# Designing a minibinder against a Sphingobacterium DUF4143 protein

The target was a DUF4143 domain-containing protein from Sphingobacterium.

Target sequence: MQQKFLKTTRVTIKGYVFNGKKHIYLKSLYEINFCHYLNFLLQHKAIQDWEYEPDTFWFENIKRGTNNYLPDFRVLENNGEFTYYEVKGYMDKKSATKIKRMAKYHPDIKLILVDKPVYEDIKKKRGIIKNWGHYLTEKPISV

Starting minibinder: MSDYSDEEVEAVVEIHRRLRRLMKERLAFAAALGVPALEVFAGQSEEEFAEFLRELKEEEREE

A model of the two together, with the target as the first chain:
Amino acid sequence: MQQKFLKTTRVTIKGYVFNGKKHIYLKSLYEINFCHYLNFLLQHKAIQDWEYEPDTFWFENIKRGTNNYLPDFRVLENNGEFTYYEVKGYMDKKSATKIKRMAKYHPDIKLILVDKPVYEDIKKKRGIIKNWGHYLTEKPISV
Amino acid sequence: MSDYSDEEVEAVVEIHRRLRRLMKERLAFAAALGVPALEVFAGQSEEEFAEFLRELKEEEREE
Repeated sequence: MQQKFLKTTRVTIKGYVFNGKKHIYLKSLYEINFCHYLNFLLQHKAIQDWEYEPDTFWFENIKRGTNNYLPDFRVLENNGEFTYYEVKGYMDKKSATKIKRMAKYHPDIKLILVDKPVYEDIKKKRGIIKNWGHYLTEKPISV
Repeated sequence: MSDYSDEEVEAVVEIHRRLRRLMKERLAFAAALGVPALEVFAGQSEEEFAEFLRELKEEEREE
């Protein structure tokens, strides 16, 4: 008798993923799945560590537009260097400005933008990467 | 011991190695042009990256 119409293709998926130390709230499925990729790399010792949004970079005396940038991920590479990763499907104008300012004001920082072609390459390995697509809607209660 | 074959692990890890190799090559290319640029769109072609460096160089002159 009653029909249930549950079709939503526009819902932005947000949720918690455990990074080995704490549950981190991610703001998109792209970020969630990139966490699983990083956790895989960490488990197999291809990187030493990673953190979500640990460092804000400031642009001195900017009066117009954005005066800082907070990359999504910081990775401690096996050679002891930090590499920052931003997972971004499309470049918008505000993001493009931040990236150009990073190159100007912080040229010593290693930043990689994981765009859609690279994300799709990683996604092709989803059958190998543990927990791909998995997230928690609520933070686990320690009590 | 891993629950995955060495081939499966390598398939994923090689993506990371390619990204790091690309970064090193592009930093070397930028340095050869005298442009301090560390921003890398990993899906960019070499031509697109060269154009990005030219834009950065023009912006530095406008300083």

Every structure and outcome here came from computational prediction, and no binding was measured.

## 1. I15L + M23D

I15L + M23D was predicted to impair binding, so the starting design remained the parent. In the binder's first helix, L15 kept the old contacts with target I122 and K125 and added Y37. D23, however, lost methionine's packing against target K110 and I112, perhaps because a short, charged side chain suits that surface poorly. The binder also shifted, breaking its backbone bond from V40 to target L113.

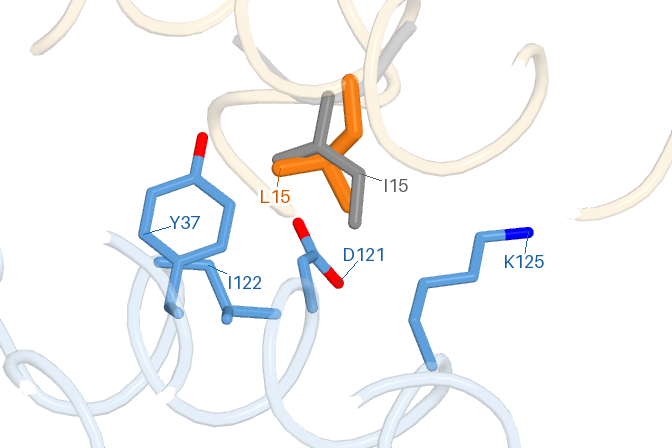
I15L near Y37, D121, I122 and K125, with the old side chain gray, the new one orange and target residues blue. Each close-up shows one of several predicted models, with close polar atoms joined by dashes; the text follows the consensus of the predictions, so the two can differ.

## 2. V12E + E55Y

This pair was expected to give a much weaker binder and was dropped. The variant could not be placed reliably on the target. Binder V12 had nestled among target Y37, F40, K125, I128 and I129, while E55, in the second helix, only grazed target K100. Putting a charge into that largely hydrophobic pocket was the likelier problem.

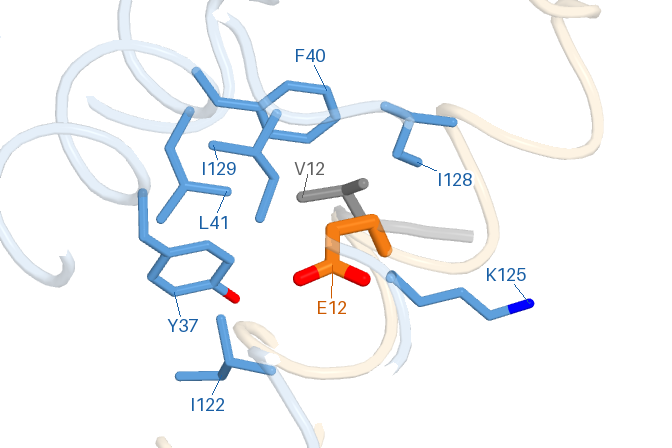
V12E among target Y37, F40, L41, I122, K125, I128 and I129.

## 3. E8K + V40I

Predicted binding was essentially unchanged by E8K + V40I, and the parent stayed. Binder position 8 lay against target I128 with either charge. In the binder's strand, I40 preserved the backbone hydrogen bonds to target L111 and L113, as might be expected when one β-branched residue replaces another.

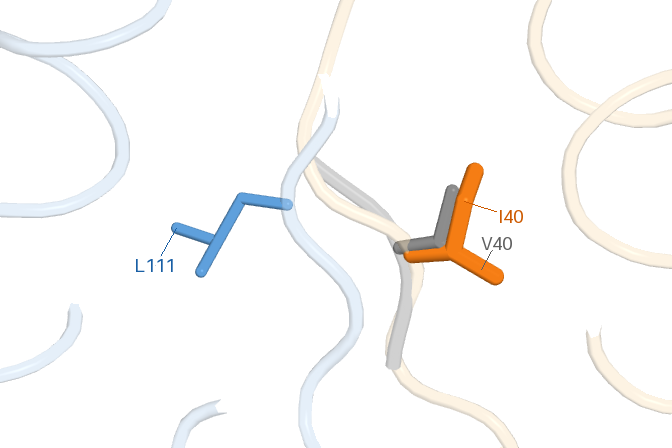
V40I beside target L111.

## 4. F41E

F41E was predicted to impair binding severely and was discarded. The phenylalanine had extended from the binder's strand onto target M91 and L113; with glutamate, no dependable binding pose emerged. That greasy patch probably needed a nonpolar partner.

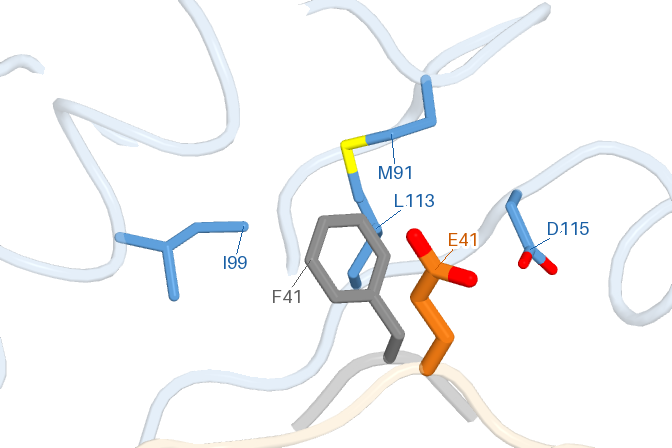
F41E near target M91, I99, L113 and D115.

## 5. Y4I + G43K

With Y4I + G43K, the design was expected to be a weaker binder, and neither mutation was kept. Near the binder's N-terminus, I4 still touched target F40 and I128 but lacked tyrosine's hydrogen bond to the I128 backbone. Just past the strand, K43 lost glycine's backbone bond to target D115. The binder moved, pulling V40 away from target L113 and F41 off its patch.

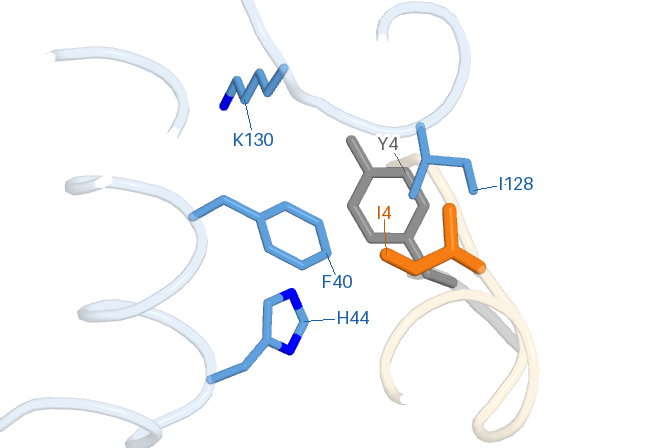
Y4I near target F40, H44, I128 and K130.

## 6. P36A

A large loss of binding was predicted for P36A, so proline stayed. It had rested on target P107 from the loop leading into the binder's strand, and the variant had no convincing docked position. So small a contact hardly explained the loss; the rigid ring may also have held the loop in shape.

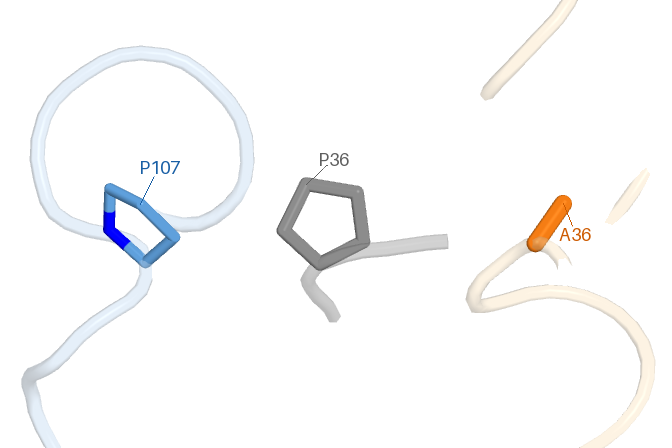
P36A near target P107, with the variant laid onto the parent's pose.

## 7. L38F + G43I

L38F + G43I was expected to make a far weaker binder and was set aside. The pose changed, with binder position 38 moving from target P107 to I99, and I43 losing the bond to D115. Binder V40 and F41 lost the same contacts as in variant 5. Both variants replaced G43, suggesting that this loop needed glycine's small size or flexibility, although neither isolated it.

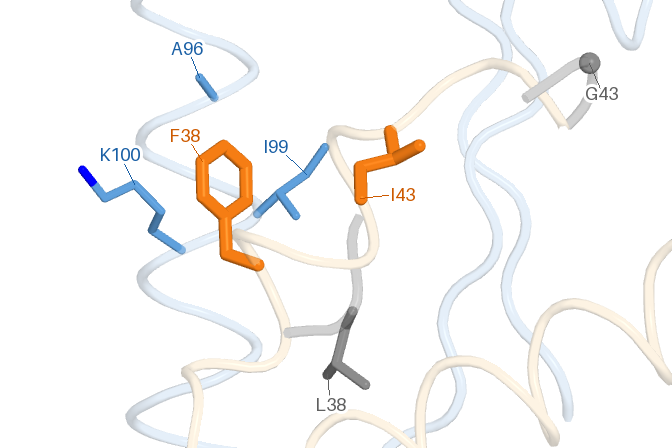
L38F + G43I with target A96, I99 and K100, the old binder laid onto the new pose.

## 8. V40Y + A42W

These mutations were predicted to impair binding sharply and were not retained. Binder W42 reached target V118, and F52 picked up K100, but positions 40 and 42 both lost their backbone bonds to target L113. The bulky rings may have kept the strands from lying close enough to pair.

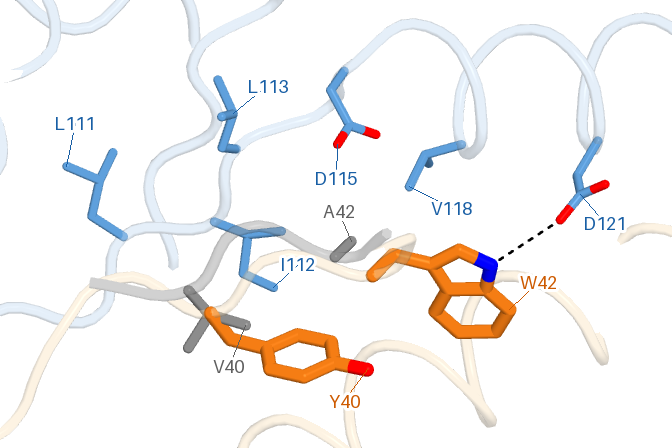
V40Y + A42W near target L111, I112, L113, D115, V118 and D121.

## 9. E39T

E39T was predicted to improve binding and became the parent. In the binder's strand, glutamate had lain against target I99 and L113, whereas threonine met A103 and L111. Binder L38 gained a backbone bond to target P107, and F52 settled against K100 and A103. An uncharged residue that favors strands probably sat more comfortably on this nonpolar surface.

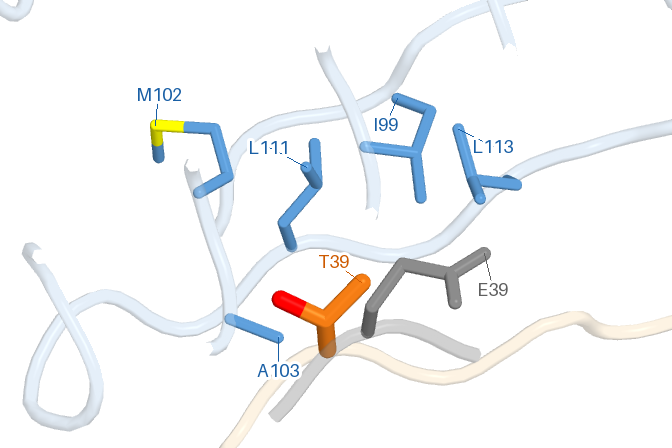
E39T near target I99, M102, A103, L111 and L113.

## 10. Y4Q

Y4Q left predicted binding about the same and was not adopted. Glutamine gave up the packing on target F40 and I128 and the hydrogen bond to I128, while binder V12 gained a backbone bond to target Y37. The tyrosine thus seemed dispensable, which further implicated G43K in variant 5.

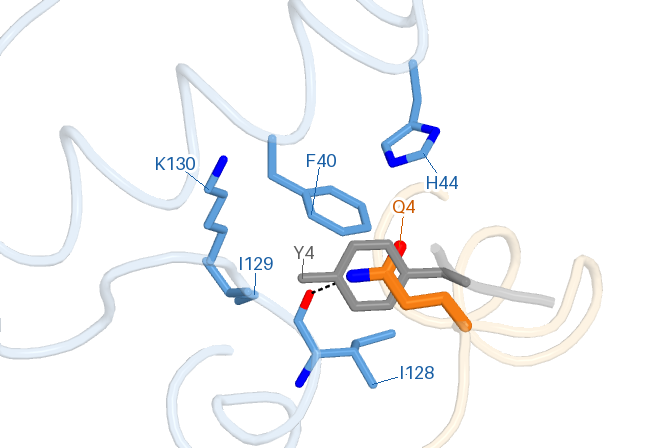
Y4Q near target F40, H44, I128, I129 and K130.

## 11. V40I + F52W

The V40I + F52W variant was expected to be a stronger binder and took over as parent. Binder I40 maintained the strand pairing and now also touched target I112. In the second helix, W52 stayed on target A103 but left K100. Extra nonpolar contact may have helped, but V40I had been part of a neutral pair earlier, and neither mutation could be credited alone.

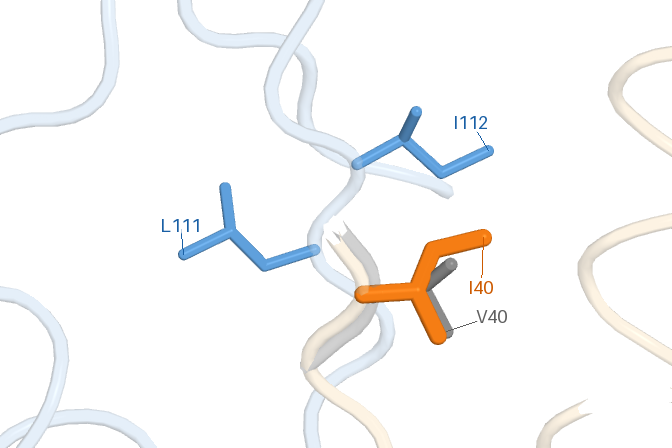
V40I beside target L111 and I112.

## 12. M23L + A42L

M23L + A42L was predicted to impair binding, leaving the parent in place. Binder L23 held target I112 but lost K110. L42 traded alanine's backbone bond to target L113 and contact with V118 for packing on I112, which binder I40 no longer touched. As with tryptophan, a larger residue at 42 may have crowded the end of the strand.

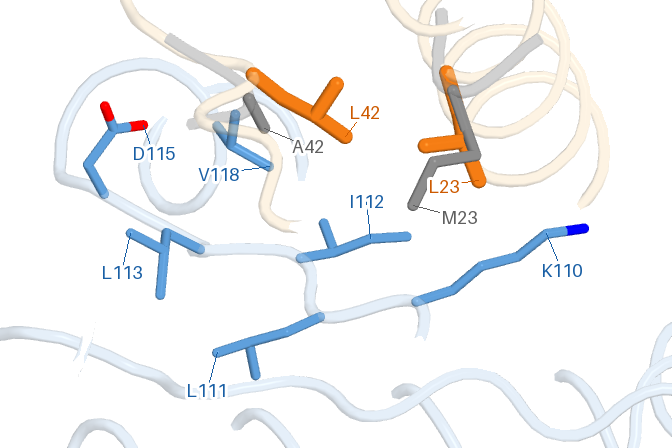
M23L + A42L near target K110, L111, I112, L113, D115 and V118.

## 13. A11S + W52A

A weaker binder was expected from A11S + W52A, and both were dropped. In the first helix, S11 formed a hydrogen bond to target K125, which alanine had only brushed. A52 lost tryptophan's contact with target A103, and binder Y4 and L38 also shed contacts. Removing the large ring plausibly cost more than an exposed hydrogen bond returned.

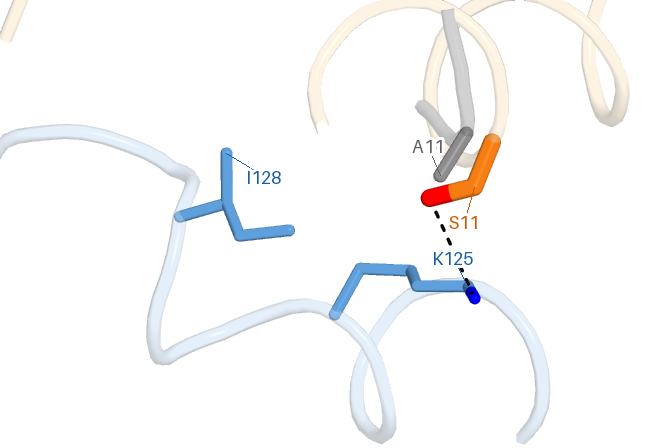
A11S near target K125 and I128.

## 14. V9T + R20E

V9T + R20E made little difference to predicted binding, so the parent stood. Binder T9, similar in shape to valine, still lay against target F40 and H44. R20E turned a salt bridge with target E77 into a meeting of like charges, and binder E63 lost its bridge to target K104. Apparently these charge pairs contributed little.

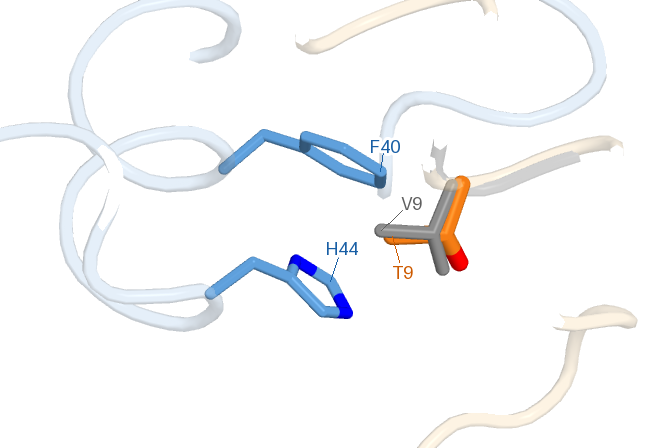
V9T beside target F40 and H44.

## 15. A37F

A37F was predicted to impair binding and went no further. In the loop before the binder's strand, alanine had skimmed target P107, and phenylalanine merely skimmed A103. Binder T39 and E59 even gained contacts, with target I99 and K100 respectively, so the contacts did not explain the outcome.

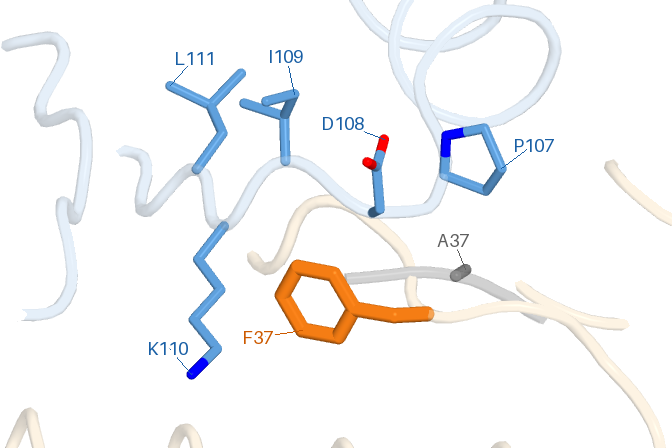
A37F near the target stretch from P107 to L111.

## 16. I15V + L38Y

This combination was expected to be a weaker binder and was not kept. The shorter binder V15 touched target K125 instead of I122. Y38 still lay along target residues 107–110 and kept its backbone bond to L111, but lost the one to P107. Either loss could have been responsible.

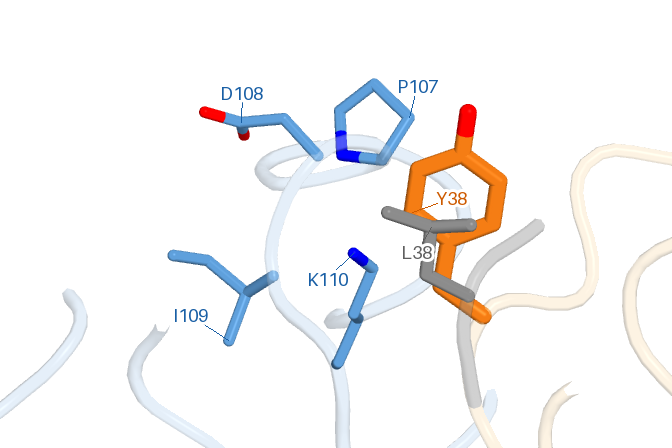
L38Y along target P107, D108, I109 and K110.

## 17. L38R + W52Y

L38R + W52Y was predicted to impair binding, and the parent was retained. Binder R38 brought a positive charge near target K110 and exchanged its backbone pairing with P107 for a different hydrogen bond to that residue. Y52 left target A103 and scarcely reached I99. The cost could have come from either site.

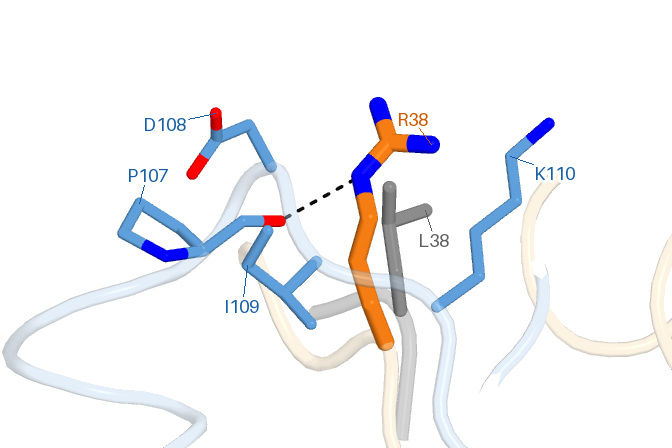
L38R beside target P107, D108, I109 and K110.

## 18. L27I + L38R

L27I + L38R was predicted to improve binding and was carried forward. In the first helix, I27 packed against target K110, which leucine had only grazed. R38 kept its backbone pairing with target P107 and L111 and lay along D108 and K110, despite the lysine's like charge. Binder I15 and M23 added target Y37 and L111, respectively. Arginine was evidently acceptable here, pointing toward W52Y as the problem in variant 17, though the gain could not be assigned to either mutation.

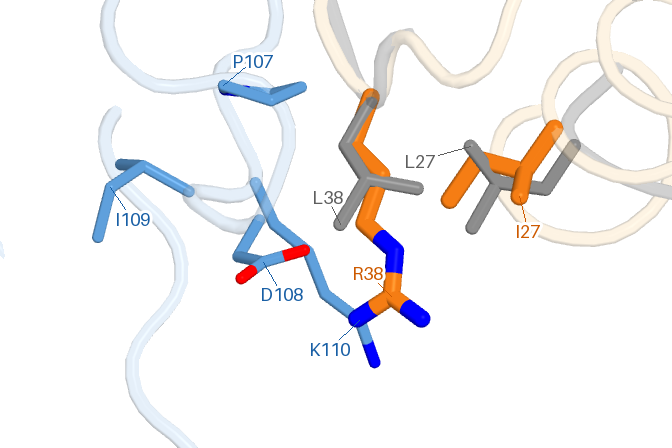
L27I + L38R near target P107, D108, I109 and K110.

## What this target wants

Variant 18 was the best design, combining L27I, L38R, E39T, V40I and F52W. It was expected to be a much stronger binder than the start, and its interface was modelled with confidence.

Final sequence: MSDYSDEEVEAVVEIHRRLRRLMKERIAFAAALGVPARTIFAGQSEEEFAEWLRELKEEEREE

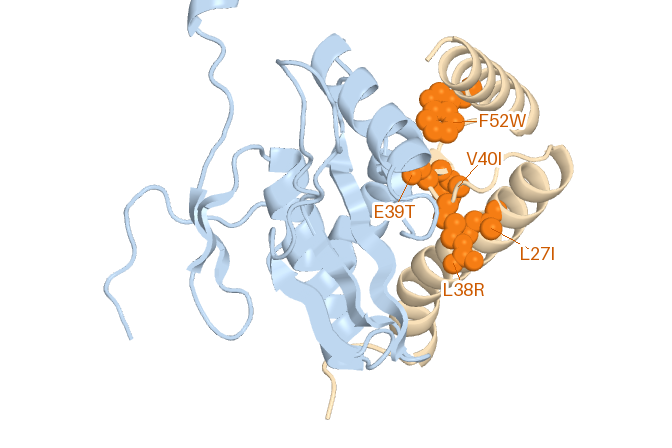
The final complex, with the target pale blue, the binder pale orange and the mutated side chains as orange spheres.

The predictions favored a binder strand whose backbone paired closely with target P107, L111 and L113. Along it, they preferred threonine over glutamate at 39, valine or isoleucine at 40, and phenylalanine at 41 to cover the patch around target L113. The best designs kept proline at 36, alanine at 37 and 42, and glycine at 43. Position 38 accommodated leucine or arginine, while variants with aromatic rings there fared worse.

On the binder's helices, the predictions favored nonpolar side chains: V12 in the pocket around target Y37, F40 and I128, I15 against I122, M23 and I27 against K110 and its surroundings, and W52 against A103. Most of that evidence came from paired mutations and was less certain. Binder positions 4, 8, 9 and 20 appeared more forgiving.

The main things to avoid, according to the predictions, were acidic residues at binder positions 12, 23 and 41, loss of P36, and bulky side chains that disturbed the strand's backbone pairing.